# Reading a Binder's Grip on a Lipoxygenase Domain

The surface we look at today is mostly greasy: helices that offer leucine, valine and two tryptophans, with threonines among them. At one end lies a more polar loop carrying a glutamate and a glutamine. It belongs to a lipoxygenase domain-containing protein from the jawed vertebrates (Gnathostomata), and an 83-residue minibinder covers it. Nothing here is measured in a laboratory: the structures and the effects on binding are all computed predictions, and whether any of these designs really binds is unknown.

Target sequence: MCLLWKDPQDQLLPIAIQLGQTSGEQTPIFLPSDSEWDWTLAKIWVRSAEFQVHQTAYHLLHTHLFAEVFNVATNRQLPRNHPVYKLLIPHLRYTLDINTLARQFLIGPGGVFDQIVAVGKSGIKPLLKKAMEELTYSALCLPEDIKARGLESIPNFYYRGDGQMIWEAMERFVSNMVQHYYKSDESVRTDPELQAWVAEIYEKGFLSNESSGIPSSLKTMPSLVRYLTMVIFRCSAQHAAVNSGQFDFYSWMPNGPASMKRPPPTAKGVTTIQSILDALPAVNTTTSQLVVVWQLSSEPQDKRPLGCYPDEHFTEETPQLFIKDFQEKLTEISKTINESNQTRKMLYLYLDPKVIENSISI

Starting binder sequence: MLDIRIYDLGDATVIVVPGRRQRRRGRYRFLVIIIFDDDDGNQILIVRIFEGTEEEVEDFVDRINRDRVEYDRDDNIIVLVFR

In silico complex, binder last:
Amino acid sequence: MCLLWKDPQDQLLPIAIQLGQTSGEQTPIFLPSDSEWDWTLAKIWVRSAEFQVHQTAYHLLHTHLFAEVFNVATNRQLPRNHPVYKLLIPHLRYTLDINTLARQFLIGPGGVFDQIVAVGKSGIKPLLKKAMEELTYSALCLPEDIKARGLESIPNFYYRGDGQMIWEAMERFVSNMVQHYYKSDESVRTDPELQAWVAEIYEKGFLSNESSGIPSSLKTMPSLVRYLTMVIFRCSAQHAAVNSGQFDFYSWMPNGPASMKRPPPTAKGVTTIQSILDALPAVNTTTSQLVVVWQLSSEPQDKRPLGCYPDEHFTEETPQLFIKDFQEKLTEISKTINESNQTRKMLYLYLDPKVIENSISI
Amino acid sequence: MLDIRIYDLGDATVIVVPGRRQRRRGRYRFLVIIIFDDDDGNQILIVRIFEGTEEEVEDFVDRINRDRVEYDRDDNIIVLVFR
């Protein structure tokens, strides 16, 4: 557990760390005022724990496995001429293929998780189960997630600002498409293919988890807009946000070790530089982490940027104008992000529409 | 599917990981990892991003094997020391 403080200079700083869920004599609260080595090792442990949660929950579950649910349902329940199929299919490209490779080479026996990641192959299922039980529909929607976390006013939160512009552009695009093909809330409610599609996602993908708030049906045009906006965002911008920077953040191994060789410290005043070096991964594990995060941060060979639709699924003039409007909004956002990066404390390029891919292909 | 290549130079190991294809045909960004023991017995891991063709990165690896000194001068290197 890590307590963060926003200081008078608007910096978000760690001020207390407990390396266990239950307080006790063997789970001291580490402070910045403790020895340099105690505090440094405590921070490394928080970063290593974050690596596990980032890879399993925020990367694998909330993007790859989430998008797979929609990909399967879209292909099974929606005919190719259905407007929702046409809207979503560019954002589902290659996702089944890459998830098959991930199951084989990352998650399966002898995979990367088994070899170098602290949870290993036996720890993945409990973490995914917990993450799935905690998953909510509101947390999948960027504006509601930011509000629920109380992060609306945190300065220099580049993901929020850049992500919000993209969400609004996507919502506008989806709203225009929905209003063109659906004439009323009744037309949404009575579309049997749409309702079968939503029901499959709820029942098969989310195991009828009513507490998640994921819809079991869609009854209104606004609810359909929100749902489709969330799907497109998760399959594109959100995956870019959690994936494309992995080399930049994890290539220096102490910033996020995939595993630790020693248990967490249970006392203050006993940590030395040698204790930290002994706890960090060896050269072979570090090399494997570098290779993996390099490969995960790579661009696909046939990348299609967000809003680029070379396989023209919409043949009508009005939907084609909505696509052009979306592309114009994305161009404006890219310019705004590039201008903002001239004055940012750190470059944040991962949500530039020119570098976001339409789908999860990596 | 680009192949990861491992070069055993006797006293060093070099790992070349293909990455992003550049605008020019046949050009890539390679992750180059160099692992060796120093004179004090520490294991050294050097990370470099190399931009070029497959032939150019192979020529770079050959220079590491011959000269050793070239890879220490790259300002973009991450260096890890394992004691």
């Amino acid at each position: 557990m890590c307590l963060l403080w926003k200081d008078p200079q608007d910096q978000l700083l760690p001020i207390a760390i407990q390396l266990g869920q239950t307080s006790g004599e063997q789970t001291p609260i580490f402070l910045p005022s403790d020895s340099e080595w105690d505090w440094t090792l405590a921070k490394i442990w928080v970063r290593s724990a974050e690596f596990q949660v980032h890879q399993t929950a925020y990367h694998l579950l909330h993007t790859h496995l989430f998008a797979e649910v929609f990909n399967v349902a879209t292909n099974r329940q929606l005919p190719r001429n259905h407007p929702v199929y046409k809207l979503l299919i560019p954002h589902l490209r290659y996702t089944l293929d890459i998830n098959t490779l991930a199951r084989q080479f990352l998650i399966g026996p002898g995979g990367v998780f088994d070899q170098i990641v602290a949870v290993g192959k036996s720890g993945i299922k409990p973490l995914l189960k917990k993450a799935m039980e905690e998953l909510t529909y509101s947390a999948l929607c960027l504006p509601e997630d930011i509000k629920a976390r109380g992060l609306e006013s945190i300065p220099n939160f580049y993901y929020r600002g850049d992500g919000q512009m993209i969400w609004e552009a996507m919502e506008r695009f989806v709203s225009n498409m929905v209003q063109h093909y659906y004439k009323s809330d009744e037309s949404v409610r009575t579309d049997p293919e749409l309702q079968a599609w939503v029901a499959e996602i709820y029942e098969k993908g989310f195991l009828s988890n009513e507490s998640s708030g994921i819809p079991s049906s869609l009854k209104t045009m606004p609810s359909l807009v929100r749902y489709l906006t969330m799907v497109i965002f998760r399959c594109s911008a959100q995956h870019a946000a959690v994936n494309s920077g992995q080399f930049d953040f994890y290539s220096w191994m102490p910033n996020g070790p995939a595993s630790m060789k020693r248990p967490p410290p249970t006392a203050k005043g006993v940590t030395t530089i040698q204790s930290i070096l002994d706890a960090l991964p060896a050269v072979n594990t570090t090399t494997s982490q570098l290779v993996v995060v390099w490969q995960l941060s790579s661009e696909p060979q046939d990348k299609r940027p967000l809003g680029c639709y070379p396989d023209e699924h919409f043949t009508e003039e009005t939907p084609q104008l909505f696509i052009k409007d979306f592309q114009e909004k994305l161009t404006e956002i890219s310019k705004t992000i590039n201008e903002s990066n001239q004055t940012r404390k750190m470059l944040y390029l991962y949500l530039d529409p020119k570098v976001i891919e339409n789908s999860i292909s990596i | 599917m680009l192949d990861i290549r491992i070069y055993d130079l006797g006293d060093a190991t070099v790992i070349v990981v293909p990455g992003r294809r550049q605008r020019r045909r046949g050009r890539y960004r390679f992750l180059v990892i160099i692992i060796f023991d120093d004179d004090d017995g520490n294991q050294i891991l050097i990370v470099r991003i190399f931009e070029g063709t497959e032939e150019e990165v192979e020529d770079f690896v050959d220079r590491i094997n011959r000269d050793r000194v070239e890879y220490d001068r790259d300002d973009n290197i991450i260096v890890l020391v394992f004691r």

How does the starting binder sit on this surface? Its strands 3, 4 and 5 supply most of the side chains. L31, I33 and L45 cover the target's L290 and its neighbors, while F82 rests against A282, V283 and T286. On strand 2, V17 touches V291 and W294. In the loop that follows, R20 forms a salt bridge with the target's E299. Each candidate below changes the best design so far, and its replacements carry forward only if it becomes the new best.

## Strand 5 beside W252 and T286

Q: Briefly: D8->N + Q22->E + L80->F and binding?

A: Improves it, by prediction, and this candidate becomes the best design so far, so all three replacements carry forward. On strand 5, L80 only grazes the target's W252 and T286, whereas F80 makes fuller contact with both and adds M253. In the loop, E22 gains a hydrogen bond from its backbone to the target's Q301. Residue 8, on strand 1, has no steady target contact before or after. A plausible reason is that a broad aromatic ring suits this greasy patch, but the three changes arrive together and none can take the credit alone.

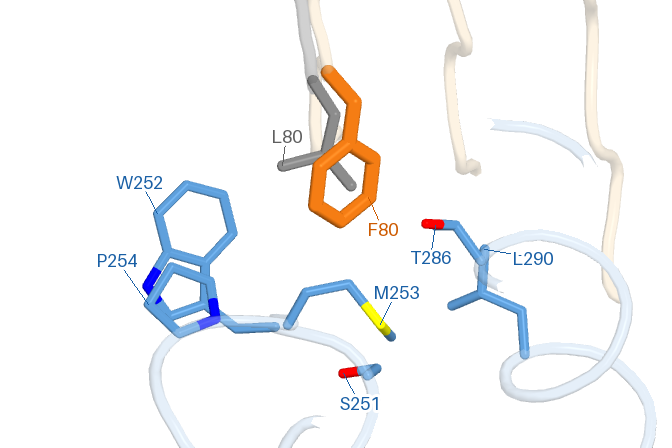
Close-up of L80->F, with the old side chain in gray, the new one in orange and target residues S251, W252, M253, P254, T286 and L290 in blue. Throughout, dashed lines are the polar contacts of just the one model drawn; only those that persist from model to model count as bonds in the text.

Q: I hope you don't mind my asking, but does E22->D + I33->L + F82->N reduce how well the binder holds onto the target?

A: Yes, the predicted hold is reduced, and the best design so far stays in place. On strand 5, F82 covers the target's A282, V283 and T286; N82 has no steady contact at all. D22 loses the backbone hydrogen bond to Q301, and on strand 3, L33 merely grazes T287, L290 and V291, where I33 sits firmly against L290. The likeliest reading is that a small polar side chain is a poor substitute for phenylalanine on a greasy surface, though the other two replacements may share the blame.

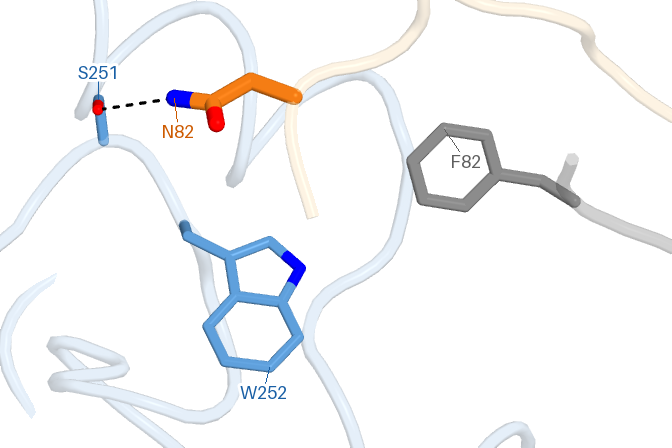
Close-up of F82->N, with the old binder laid onto the new pose and target residues S251 and W252 drawn.

Q: How does the R29->L + I78->L + F82->V variant stack up against the best design so far on binding?

A: Behind it, according to the predictions, so nothing carries forward. V82 is still greasy, but it keeps only V283 and gives up A282 and T286. On the same strand, L78 only brushes S251, while I78 rests on both S251 and W252. On strand 3, L29 touches W294 just as R29 does. The loss probably reflects the smaller reach of valine at position 82, perhaps together with the change at 78; the candidate does not separate them.

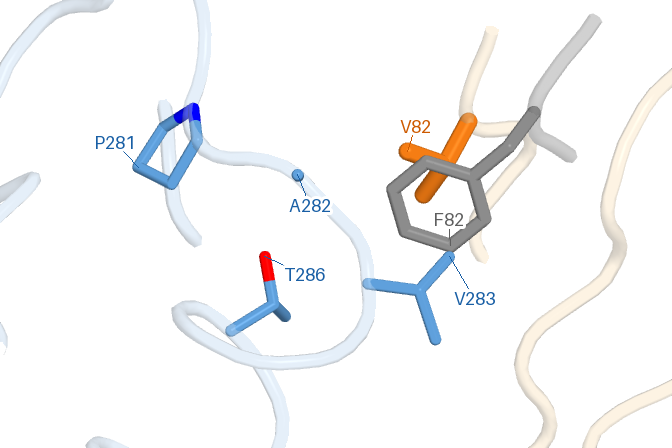
Close-up of F82->V, with target residues P281, A282, V283 and T286 drawn.

## The central strands around L290

Q: Briefly: F30->W + I33->W and binding?

A: Impairs it, and by a large predicted margin, so the best design so far is kept. Before the change, F30 grazes the target's W294 and I33 sits against L290, both from strand 3. Afterwards the model gives no placement of the binder that can be trusted, so there are no new contacts to read. One inference is that tryptophan is too bulky for a place that isoleucine fills, but the pair cannot tell us which position matters more.

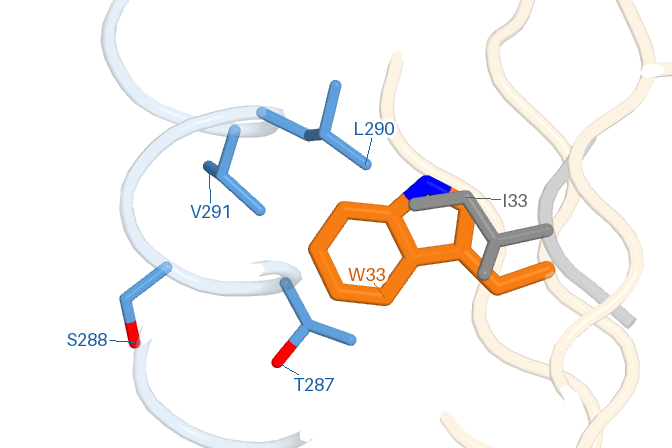
Close-up of I33->W, with target residues T287, S288, L290 and V291 drawn.

Q: I hope you don't mind my asking, but does I46->V + Y71->R reduce how well the binder holds onto the target?

A: No, the hold becomes firmer in the predictions. This is the new best design so far, and both replacements carry forward. Yet residue 46, on strand 4, and residue 71, on helix 2, have no steady target contact in either version. The contacts therefore do not explain the gain. An effect on the binder's own fold or solubility is conceivable, but nothing here demonstrates it.

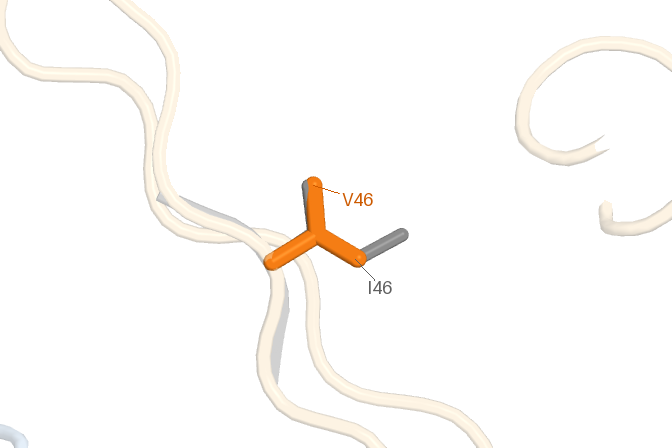
Close-up of I46->V, where no target residue is close enough to be drawn.

## The arginine loop facing E299 and Q301

Q: How does the P18->A + R20->E variant stack up against the best design so far on binding?

A: Behind it, by prediction, and the best design so far stands. In that design R20 touches the target's S298 and I362; E20 keeps only S298. Next door, R21 loses its backbone hydrogen bond with E299 and its contact with Q301, and E22 loses its backbone bond to Q301. A18 grazes W294 just as P18 does. L2 and I4 gain contacts with Q295 and V291, without rescuing the result. A negative charge brought close to the target's E299 would be expected to repel it, which may be what unsettles the loop.

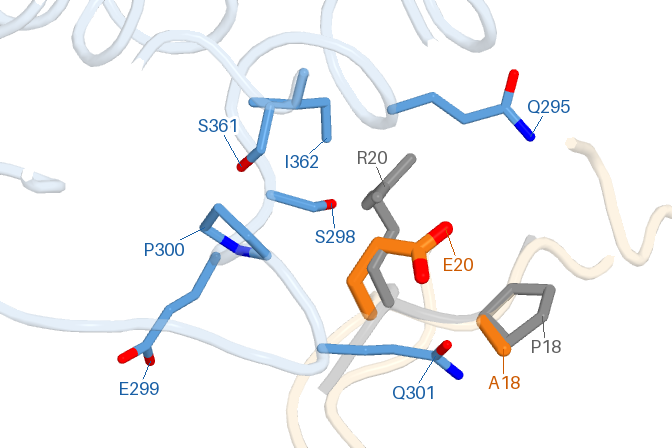
Close-up of R20->E and P18->A, with target residues Q295, S298, E299, P300, Q301, S361 and I362 drawn.

## The greasy middle, from F247 to T287

Q: Briefly: L31->I + L45->D + I78->V and binding?

A: Impairs it, with a large predicted drop, so none of the three is kept. L31 lies against the target's F247, L290 and W294; L45 grazes V283, T286, T287 and L290; I78 meets S251 and W252. The changed binder has no reliable modeled placement, so its contacts cannot be compared. Aspartate at 45 is the natural suspect, since a charge is costly to bury among greasy side chains, but the other two changes are not cleared.

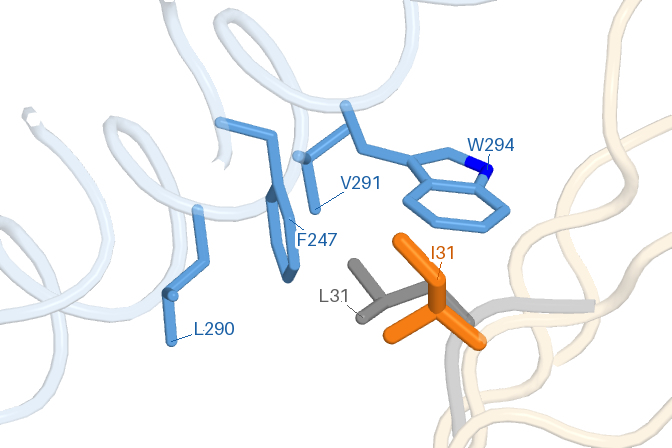
Close-up of L31->I, with the variant laid onto the earlier design's pose and target residues F247, L290, V291 and W294 drawn.

Q: I hope you don't mind my asking, but does I15->D + E22->Y + I77->V reduce how well the binder holds onto the target?

A: Yes, the predicted hold is much reduced, and the best design so far remains. Y22 lacks the backbone bond to Q301, V77 on strand 5 no longer reaches F247, and R23 loses its salt bridge with E299. D15, on strand 2, still only grazes T287. I33 and L45 pick up contacts with T287 and V283, yet the balance is poor. A charge at position 15, beside a mostly greasy surface, may add to the cost.

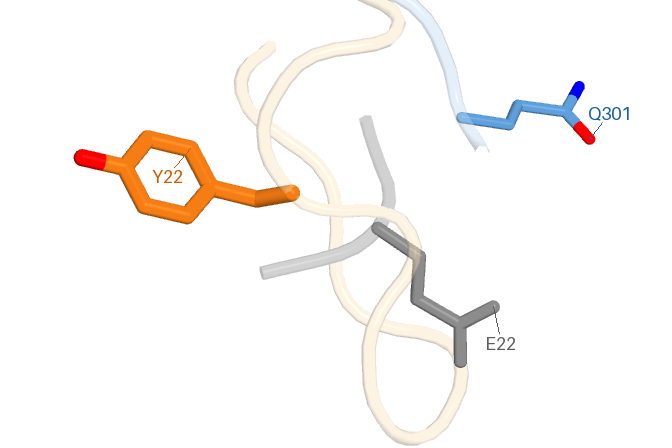
Close-up of E22->Y, with target residue Q301 drawn.

Q: How does the I15->E + L31->F variant stack up against the best design so far on binding?

A: Far behind it in the predictions, so neither replacement is kept. What is curious is how little the contacts show. F31 still touches F247, L290 and W294, exactly as L31 does, and E15 grazes T287 and V291. I33 trades L290 for T287, and L45 gains V283. The acidic residue at 15 is a reasonable suspect, as in the previous candidate, but the contacts alone do not account for so large a drop.

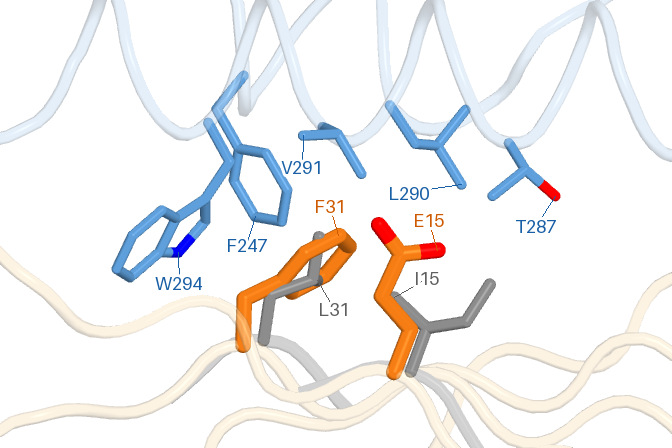
Close-up of L31->F and I15->E, with target residues F247, T287, L290, V291 and W294 drawn.

## The loop again, and the ground around it

Q: Briefly: G19->S + V69->I and binding?

A: No real effect is predicted, and the best design so far is unchanged. S19, in the loop, grazes W294 and S298 just as G19 does, and residue 69, on helix 2, has no steady target contact either way. R23 loses its salt bridge with E299 while R21 gains a contact with P300. Serine is small, which probably explains why the loop accepts it.

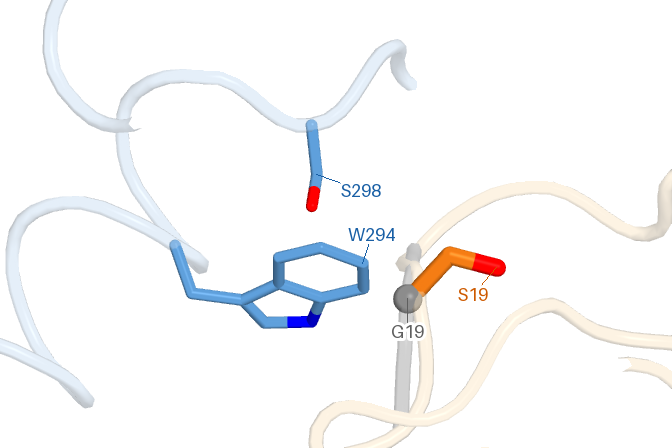
Close-up of G19->S, with target residues W294 and S298 drawn.

Q: I hope you don't mind my asking, but does R20->Q + I35->E + L45->G reduce how well the binder holds onto the target?

A: Yes, and the predicted loss is large, so the best design so far stays. Q20 only grazes S298 and E299, where R20 sits firmly on S298 and I362. On strand 3, E35 swaps the greasy contact with V283 for a hydrogen bond to T287, and on strand 4, G45 touches nothing steadily. The backbone bonds from R21 to E299 and from E22 to Q301 also vanish. Removing greasy side chains from a greasy surface is the likely cost, though the shares cannot be divided.

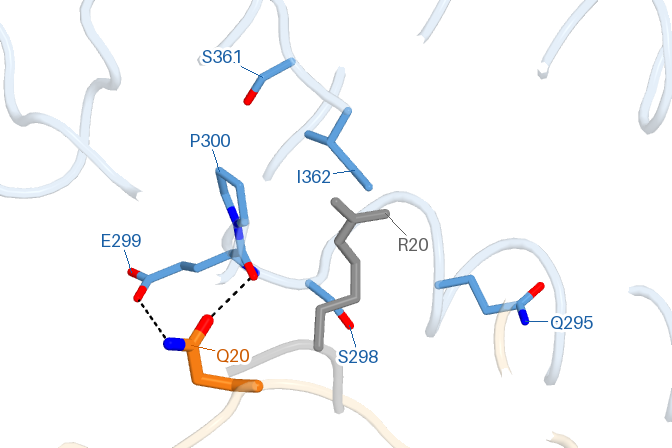
Close-up of R20->Q, with target residues Q295, S298, E299, P300, S361 and I362 drawn.

Q: How does the D3->P + R5->E + I64->L variant stack up against the best design so far on binding?

A: Roughly level, by prediction, and the best design so far is retained. None of the three positions has a steady target contact before or after, which fits the flat result. R23 loses its salt bridge with E299 here too, again without a visible penalty.

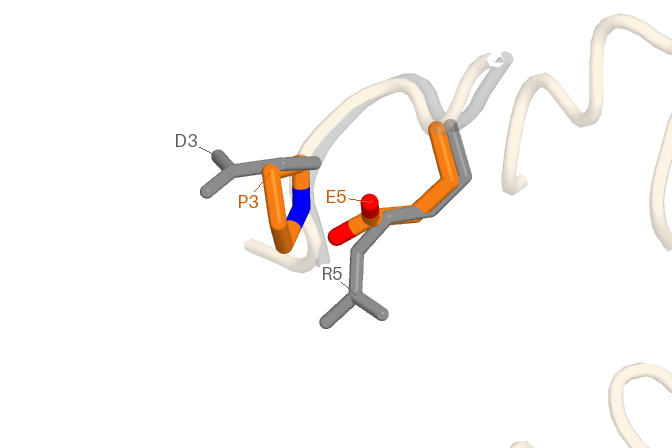
Close-up of D3->P and R5->E, where no target residue is close enough to be drawn.

Q: Briefly: G19->S + R21->Q + I77->Q and binding?

A: Impairs it, the predictions say, and the best design so far holds its place. Q21 keeps the backbone hydrogen bond with E299 and the contacts with E299 and Q301, but it loses the salt bridge, as an uncharged side chain must. Q77 drops the contact with F247. Since G19->S is already seen in a candidate that comes out level, suspicion falls on the other two, which remain unseparated.

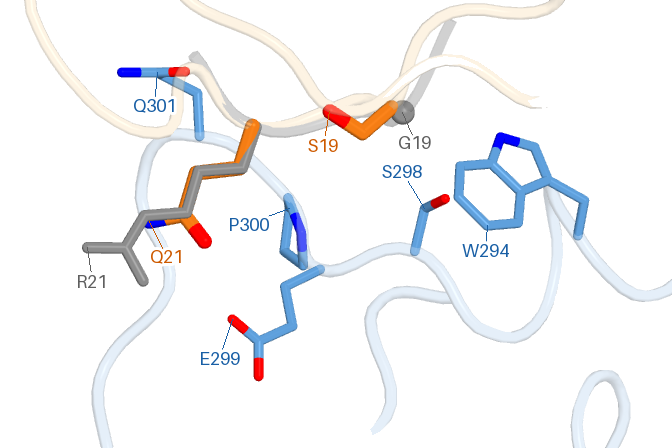
Close-up of R21->Q and G19->S, with target residues W294, S298, E299, P300 and Q301 drawn.

## Strands 3 to 5 together

Q: I hope you don't mind my asking, but does I33->Y + I49->W + F80->Q reduce how well the binder holds onto the target?

A: Yes, the hold is predicted to be far weaker, and none of the three is kept. I33 rests on L290, I49 on W294, and F80 on W252, M253 and T286. With all three changed, no dependable placement comes out of the modeling, so the new contacts are unknown. Polar glutamine in place of an aromatic ring is one probable cost; the bulkier residues at 33 and 49 may be others.

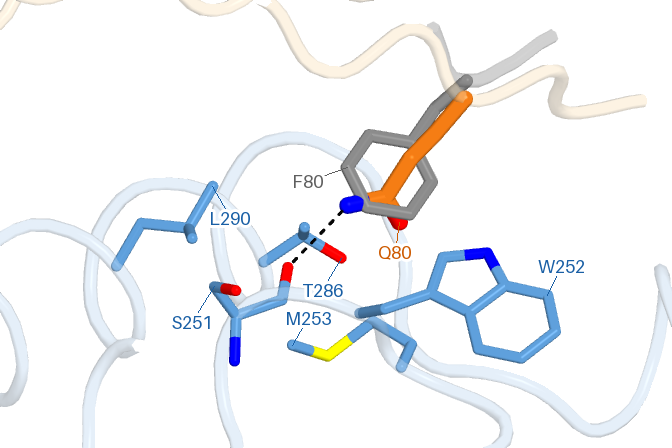
Close-up of F80->Q, with target residues S251, W252, M253, T286 and L290 drawn.

The best design overall is therefore the start plus D8->N, Q22->E, L80->F, I46->V and Y71->R, and it is predicted to bind far better than the start.

Final binder sequence: MLDIRIYNLGDATVIVVPGRRERRRGRYRFLVIIIFDDDDGNQILVVRIFEGTEEEVEDFVDRINRDRVERDRDDNIIVFVFR

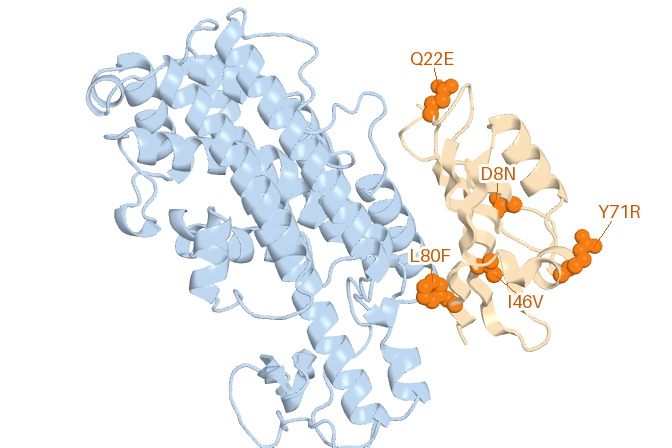
The whole final complex, with the target in pale blue, the binder in pale orange and the side chains that differ from the start as orange spheres.

## What this target wants from a binder

The predictions favor a broad greasy face. L31, I33, I35, V47 and I49 cover the ground from V283 to W294, and I77, I78, F80 and F82 extend it to F247, W252 and T286. Phenylalanine looks well suited to 80 and 82: every candidate that shrinks F82 or makes 80 or 82 polar falls behind, though always in company. At 33, leucine, tryptophan and tyrosine all appear in losing combinations, so isoleucine is the safer choice. At 45, keep leucine; aspartate and glycine both accompany large losses.

At the polar end, arginine is favored at 20 and 21, near E299, and glutamate at 22, whose backbone meets Q301. The R23 salt bridge seems dispensable, since two candidates lose it and stay level. Avoid acidic residues at 15, which appear in two large predicted losses, and be wary of them at 20, 35 and 45. Positions away from the target, such as 3, 5 and 64, tolerate change, and 46 and 71 remind us that a predicted gain can come without any contact to explain it.